# Minibinder design against a MerR-type protein from Aquibium carbonis

The target is an HTH merR-type domain-containing protein from Aquibium carbonis, possibly a single domain of it. The site is a patch of helices and loops that mixes hydrophobic and charged side chains.

Target sequence: MRFVTTPVASQLTGLSTEKLREWTSRRALVPADVRPKGKGSPAKFSWQTVLILRIAALLRDQFKLELQAHKASFARLRRELHRKSFISLWGQRLSLSAEGWTLTEDSSPLPQDDILLVRLDPHLEILRDGFALADTLSGRSQLELFSLPNLHGAKHGAGTGEMAQARQRRSA

Starting minibinder, 83 residues: SGAAREARRIFDEETGGFSDEAREDLRQLLDHVVDNPVSERGVRYRASIIGSWYAKDPVLSDVLSRMADALAQHARERAAAAQ

Here is the predicted structure of the unmutated complex.
């Protein structure tokens, strides 16, 4: 799994650095994937976390939702996204109703209940481009950013490992 | 469906030229389309993304195109059965 740091996550989400810290740390609305551990150990964000932050910003700014009321729904969405590949999300939308939040195909019939729909593709294009650019600057292949949906904490590293190759990178 | 079986056969027998990373994304495309009510448009769109990432030469592009055609046929048959 590939990560970006706070400056890049701020750019990709459109959130100020202060708002990003607020939502990912102080309120823990959408926690960072790797918590900061002081100097030299910055917070790190997966594409799934950045996608959820983009959705949260949209919901607050365009629909005026009170985000804290939906903290459990954000956590559930996060778990679902971590079981999915980036490829599987293209052509899907997030449906928000009183019954809960679900991912559905763009072609699925609309339910009879009132819902909010968030199309994912525009966000996925931004993430694809943003994570690819960050990887290019680090010298990594774009294709590795989105392969294998569940390399939980990169066993490379059982250590050792640097992130990805030298398996670094859980502090465990 | 016969179309889903053909897509699986292409994946199993003809994707050896793809990298391991690409084959994993192809597997996830196959599994997602088989397990969910994905439209033909949704199949074509996902295949185009995979093609742009992995299928730079005519041999790989042909394999992907034929796998996508089989998945698209499966999607059409599923949609027709739902009417």
């Amino acid at each position: 799994m590939r990560f970006v740091t706070t400056p890049v996550a701020s750019q990709l989400t459109g959130l100020s650095t202060e708002k990003l810290r607020e939502w990912t740390s102080r309120r823990a609305l959408v926690p960072a994937d790797v918590r900061p551990k002081g100097k030299g150990s910055p917070a790190k964000f997966s594409w799934q976390t950045v996608l959820i932050l983009r959705i949260a910003a949209l919901l607050r700014d365009q629909f005026k939702l009170e985000l804290q009321a939906h903290k459990a729904s954000f956590a559930r969405l996060r778990r679902e996204l971590h079981r999915k590949s980036f490829i599987s999300l293209w052509g899907q939308r997030l449906s928000l109703s009183a019954e809960g939040w679900t991912l559905t195909e763009d072609s699925s019939p609309l339910p009879q209940d009132d819902i909010l729909l968030v199309r994912l593709d525009p966000h996925l294009e931004i993430l694809r481009d943003g994570f690819a650019l960050a990887d290019t600057l680090s010298g990594r292949s774009q294709l590795e950013l989105f392969s294998l949906p569940n390399l939980h904490g990169a066993k490379h590293g059982a250590g050792t490992g640097e992130m990805a190759q030298a398996r670094q990178r859980r502090s465990a | 469906s016969g179309a889903a079986r053909e897509a699986r056969r292409i994946f199993d027998e003809e994707t050896g030229g793809f990298s391991d990373e690409a084959r994993e994304d192809l597997r996830q495309l196959l599994d997602h389309v088989v397990d969910n009510p994905v439209s033909e448009r949704g199949v074509r769109y996902r295949a185009s993304i995979i093609g742009s990432w992995y299928a730079k030469d005519p041999v790989l592009s042909d394999v992907l195109s034929r796998m996508a055609d089989a998945l698209a046929q499966h999607a059409r048959e599923r949609a027709a059965a739902a009417q």

All structures and outcomes below are predictions from a structural model, and none has been checked by experiment. The starting design has no reliable pose on the target.

## Step 1: Positions 21, 28 and 54

Swapping the binder's Glu21 to Arg, Gln28 to Pro and Tyr54 to His is worth a look, because it barely moves predicted binding. The variant does find a pose, with Pro28 against the target's Ser85 and Ile87, although His54 makes no lasting contact. Arg21 rests on the target's Arg167, where like charges may offset any gain. The swaps are dropped.

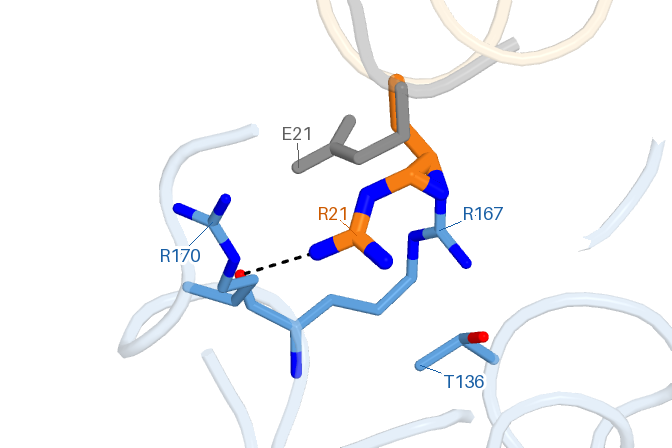
Glu21 to Arg near the target's Arg167 and Arg170, with the old side chain gray, the new one orange and target residues blue. Throughout, dashed lines are the polar contacts of just the one model drawn; the text counts only contacts that most of the models share.

## Step 2: Positions 24, 38 and 49

Changing Glu24 to Met, Val38 to Glu and Ile49 to Thr is expected to leave the binder about as good as before. Neither design docks reliably, so there are no contacts to compare. The starting design stays.

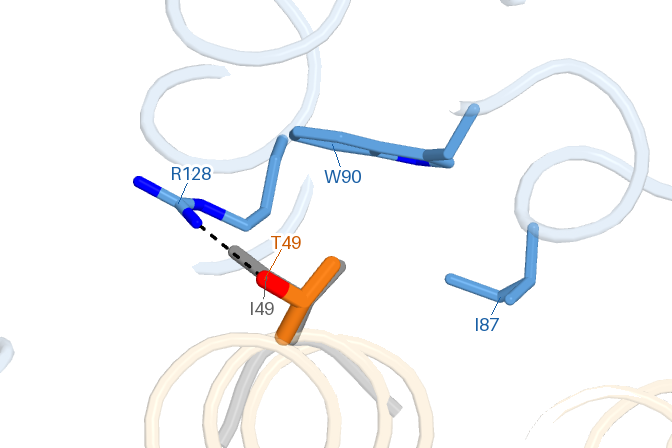
Ile49 to Thr, with the target's Ile87, Trp90 and Arg128.

## Step 3: Position 38

Per the model, Val38 to Arg probably boosts affinity. The design now has a defined pose, yet Arg38 sits in a loop and holds no stable contact with the target, so its own contacts do not explain the gain. This becomes the best design so far.

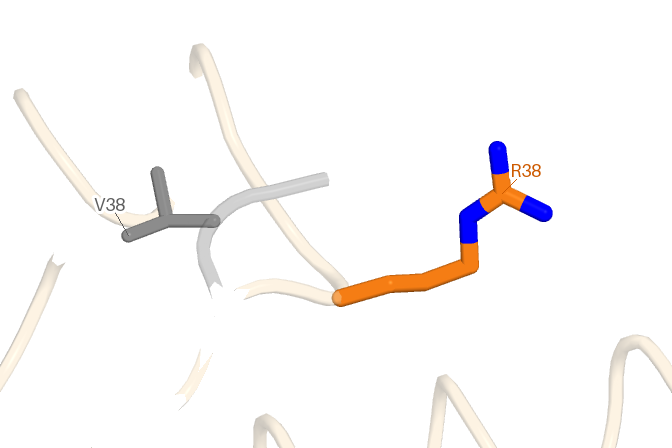
Val38 to Arg, with no target residue close enough to draw.

## Step 4: Positions 28, 48 and 54

According to the prediction, the variant with Gln28 to Asn, Ser48 to Arg and Tyr54 to Lys binds far worse than the best design so far. No dependable pose remains. Before the swaps, Gln28 hydrogen-bonds to the backbone of the target's Ser88, Tyr54 grazes its Arg2, and Ser48 has no regular partner. The shorter Asn may not reach that backbone, though any of the swaps could be responsible.

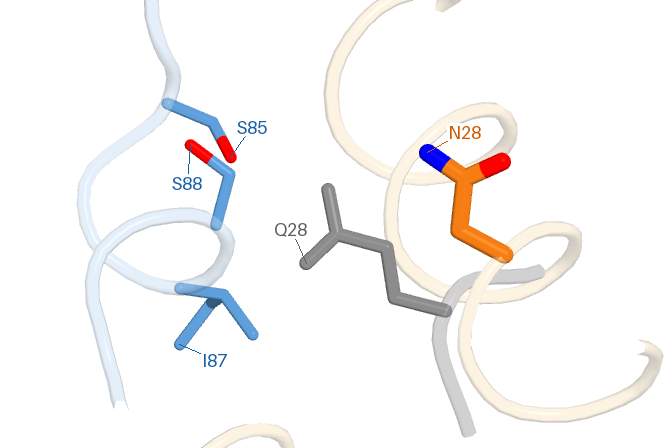
Gln28 to Asn, with the target's Ser85, Ile87 and Ser88.

## Step 5: Positions 25 and 42

Between the best design so far and the variant with Asp25 to Tyr and Gly42 to Ala, the better predicted binder is the former, by a wide margin. Asp25, in the second helix, hydrogen-bonds to the target's Ser85 and leans on Ile87, while Gly42 is not engaged. The variant no longer docks clearly, perhaps because this arrangement does not accommodate a bulky ring in place of Asp.

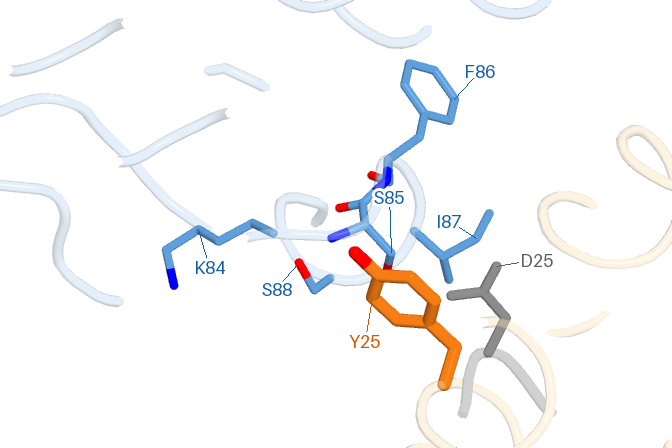
Asp25 to Tyr, with the target's Ser85, Phe86 and Ile87.

## Step 6: Positions 28, 45 and 46

The combination of Gln28 to Met, Tyr45 to Phe and Arg46 to Phe deserves a look, because it severely impairs modelled binding. Gln28 and Arg46 hydrogen-bond to the target's backbone, at Ser88 and at Ile87 and Trp90 respectively, while Tyr45 brushes Trp90, Asp121 and Glu125. Each swap removes a polar group, which may be why the pose is lost.

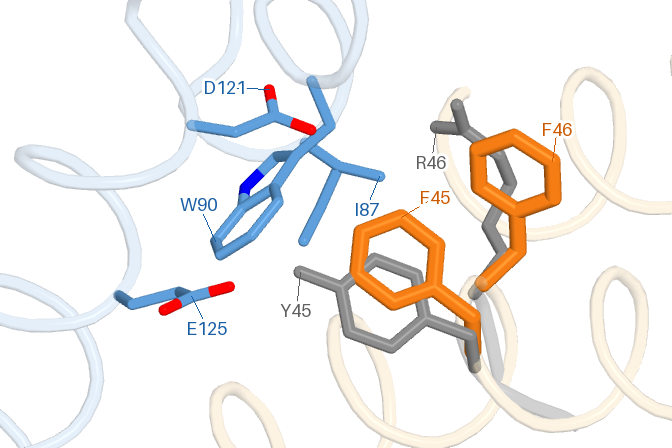
Tyr45 to Phe and Arg46 to Phe, with the target's Ile87, Trp90, Asp121 and Glu125.

## Step 7: Position 32

Swapping His32 to Phe should, by the prediction, give a roughly equal binder. Neither ring stays in contact with the target in this pose, so the more hydrophobic Phe appears to have nothing to cover. His32 stays.

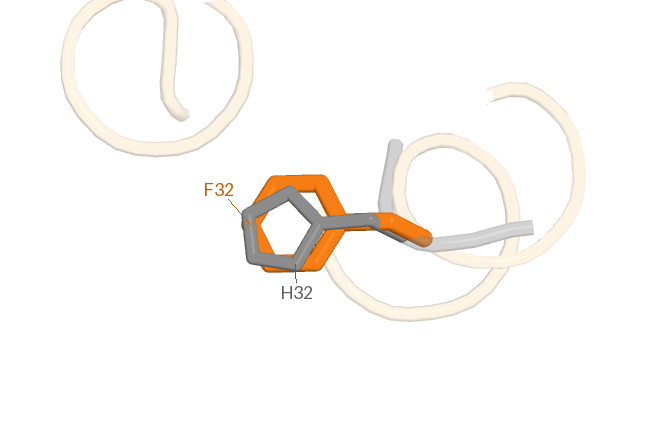
His32 to Phe, with no target residue in drawing range.

## Step 8: Positions 49, 53 and 56

Per the model, Ile49 to Val, Trp53 to Met and Lys56 to Arg together probably lower affinity a great deal. Ile49 lies on the target's Trp90, and Lys56 hydrogen-bonds to the backbone of its Asp135. Trp53 spreads across the target's Arg2, Trp47, Phe86, Ile87, Arg128 and Phe131. Shrinking both hydrophobic side chains plausibly leaves gaps, and the variant has no settled pose.

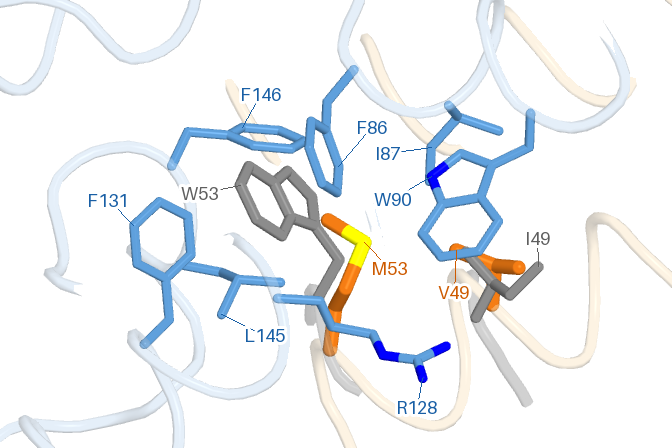
Trp53 to Met and Ile49 to Val, with the target's Phe86, Ile87, Trp90 and Arg128.

## Step 9: Positions 5, 25 and 49

The variant with Arg5 to Glu, Asp25 to Tyr and Ile49 to Lys is predicted to bind much worse than the best design so far. Its pose is uncertain, so Asp25's bond to the target's Ser85 and Ile49's packing on Trp90 have no clear replacements. Arg5, in the first helix, has no steady contact to lose. The blame cannot be assigned to one swap.

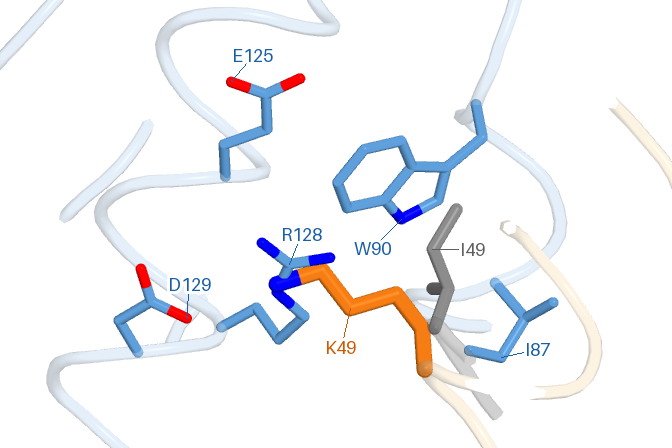
Ile49 to Lys, with the target's Trp90, Glu125 and Arg128.

## Step 10: Positions 21 and 50

Comparing the best design so far with the Glu21 to Asp and Ile50 to Ala variant, the model strongly favors the former. Glu21 only skims the target's Ser85, whereas Ile50 sits against Ile87. Cutting Ile back to a methyl group is the likelier, though unisolated, reason that the pose falls apart.

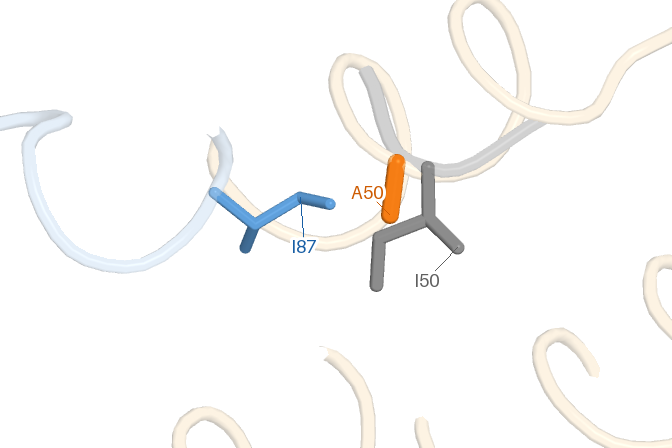
Ile50 to Ala, with the target's Ile87.

## Step 11: Positions 28, 45 and 50

Swapping Gln28 to Glu, Tyr45 to Phe and Ile50 to Tyr is worth a look, because it impairs predicted binding. The variant lacks a trustworthy pose. Glu cannot donate a hydrogen bond to the backbone of the target's Ser88, Phe lacks the hydroxyl that could serve Asp121 or Glu125, and Tyr may crowd Ile87. Any of these could contribute.

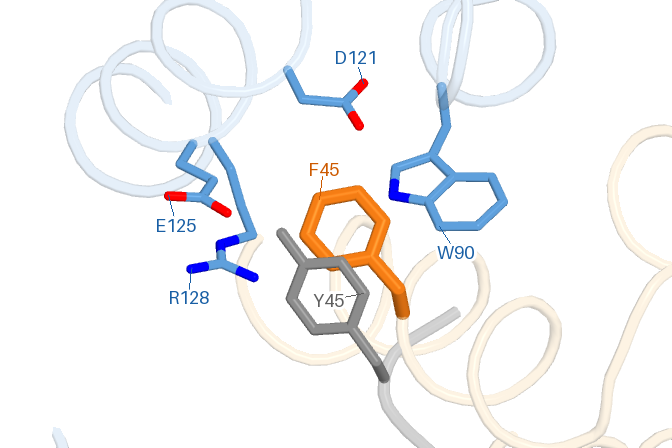
Tyr45 to Phe, with the target's Trp90, Asp121 and Glu125.

## Step 12: Positions 46 and 52

Introducing Arg46 to Lys and Ser52 to Asn is expected to leave a weaker binder. Asn52 rests on the target's Arg128 just as Ser does, but Lys46 only grazes Ile87 and Trp90, without Arg's bonds to their backbone. The pose shifts, and Gln28 loses its bond to the target's Ser88. This suggests that Arg's broad guanidinium group anchors the backbone better than a single amine.

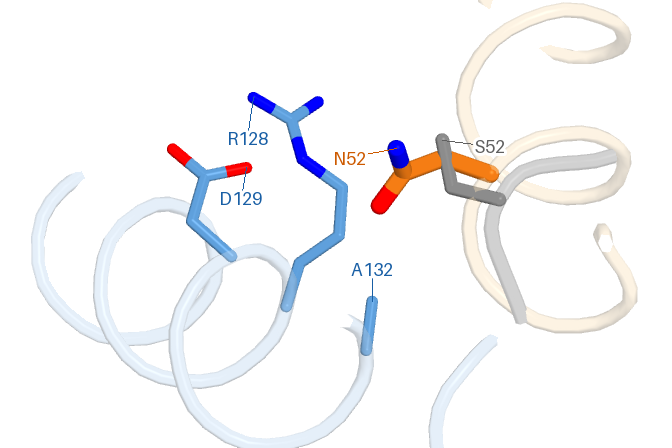
Ser52 to Asn, with the target's Arg128, Asp129 and Ala132.

## Step 13: Positions 25, 42 and 49

Per the model, Asp25 to Tyr, Gly42 to Ala and Ile49 to Lys together probably raise affinity greatly. The binder takes a different pose. Tyr25 trades Asp's bond to the target's Ser85 for packing on Phe86, Ile87 and Phe146 and a hydrogen bond to Arg128. Lys49 still lies along the target's Trp90 and adds a salt bridge to Glu125, while Ala42 lightly touches Glu105.

Only Lys49 separates this variant from step 5, so it makes the difference in this background, perhaps by securing a pose that suits Tyr25. Yet step 9 also has Tyr25 and Lys49, so Ala42, keeping Arg5, or both must matter too. All three swaps are carried forward.

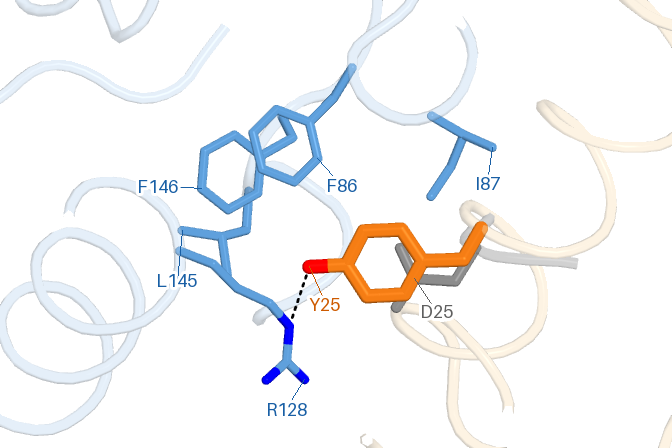
Asp25 to Tyr, with the target's Phe86, Ile87, Arg128 and Phe146.

## Step 14: Position 35

According to the prediction, the Asp35 to Ser variant binds far worse than the best design so far. It loses its defined pose even though Asp35, a loop residue, has no lasting target contact. The contacts offer no explanation, and Asp35 stays.

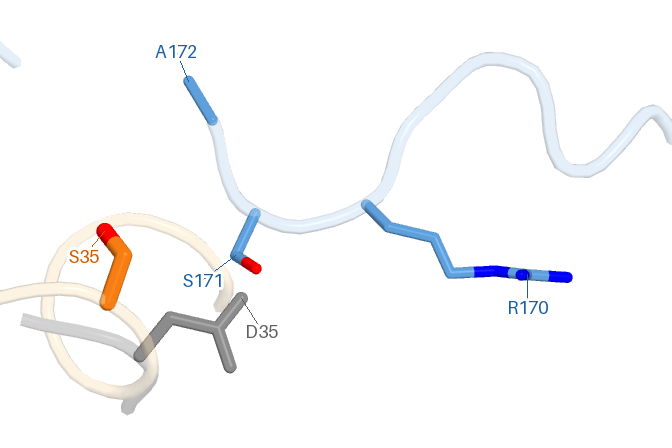
Asp35 to Ser, with the target's Arg170, Ser171 and Ala172.

## Step 15: Positions 32 and 37

Of the best design so far and the variant with His32 to Phe and Pro37 to Asp, the better predicted binder is the variant. Unlike in step 7, position 32 now meets the target's Ser88, whether as His or Phe. Loop position 37 stays unengaged. As the pose shifts, the binder's Arg41 gains packing on the target's Ser107, and Arg46 loses packing on Ser88. Neither swap can take sole credit, and both are kept.

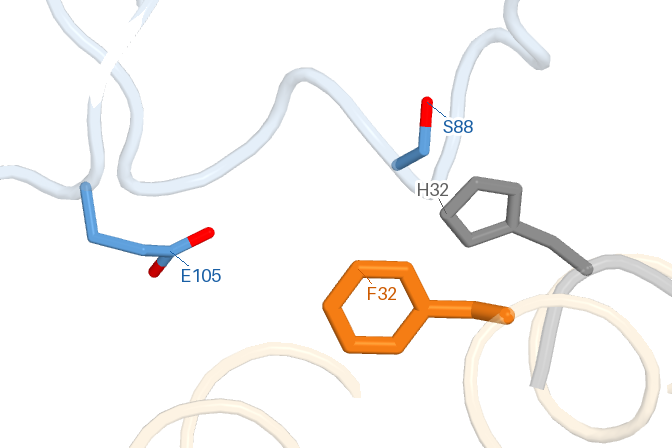
His32 to Phe, with the target's Ser88 and Glu105.

## Step 16: Position 53

Trp53 to Met is worth a look, because it sharply impairs modelled binding. Trp53 covers the target's Ile87, Trp90 and Arg128, whereas Met reaches only Arg128. The pose moves, and Tyr25 loses its hydrogen bond to that arginine. With the swap now isolated, the broad indole ring appears to supply packing that a slim, flexible chain cannot. Trp53 stays.

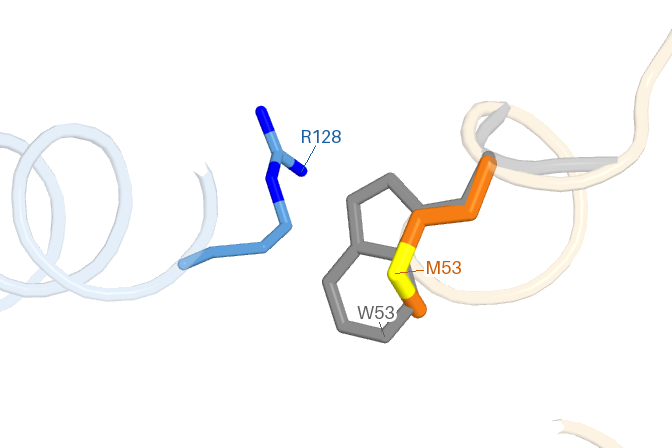
Trp53 to Met, with the target's Arg128.

## Step 17: Positions 6 and 38

Swapping Glu6 to Arg and Arg38 to Val is predicted to leave an about equally good binder. Neither position engages the target before or after, although a shift in pose brings the binder's Leu29 onto the target's Ile87. Arg38 may be dispensable by now, unless Arg6 compensates for it. The swaps are not kept.

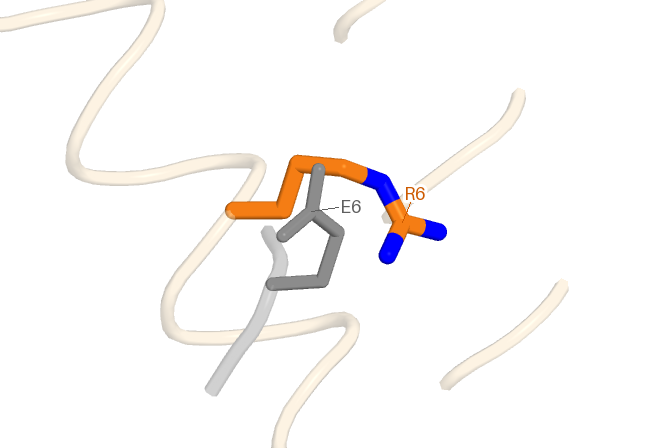
Glu6 to Arg, with no target residue near enough to draw.

## The resulting design

The overall best is the design from step 15, carrying Asp25 to Tyr, His32 to Phe, Pro37 to Asp, Val38 to Arg, Gly42 to Ala and Ile49 to Lys. It is predicted to bind far better than the start, and the model is confident in its interface.

Final sequence: SGAAREARRIFDEETGGFSDEAREYLRQLLDFVVDNDRSERAVRYRASKIGSWYAKDPVLSDVLSRMADALAQHARERAAAAQ

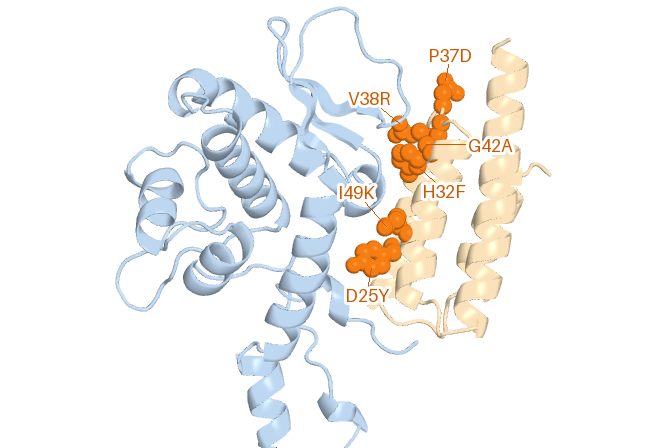
The final complex, with the target pale blue, the binder pale orange and side chains that differ from the start as orange spheres.

## What the target wants

The predictions favor hydrophobic cover for the target's Phe86, Ile87 and Trp90, supplied by the binder's second and third helices. Trp53 has the clearest support. Ile50 adds packing on Ile87, and Tyr25, when accompanied by Ala42 and Lys49, lies on Phe86 and Ile87 while hydrogen-bonding to Arg128.

Around that core, the model favors long polar side chains. The binder's Gln28 bonds to the target backbone at Phe86 and Ile87, and Arg46 does so at Ile87, Ser88 and Trp90. The target's acidic residues each find a partner: Glu105 pairs with Arg46, Glu125 with Lys49, and Asp121 with Tyr45. At the rim, the binder's Phe32 rests on Ser88, Arg41 on Ser107, and Asp20 on Arg167 and Arg170.

The predictions argue against shrinking the binder's Trp53 or changing Asp35 to Ser. More tentatively, since these swaps come only in combinations, they disfavor replacing Gln28, Tyr45, Arg46 or Ile50. Loop positions without target contacts can still change predicted binding, and a swap that loses in one combination can succeed in another.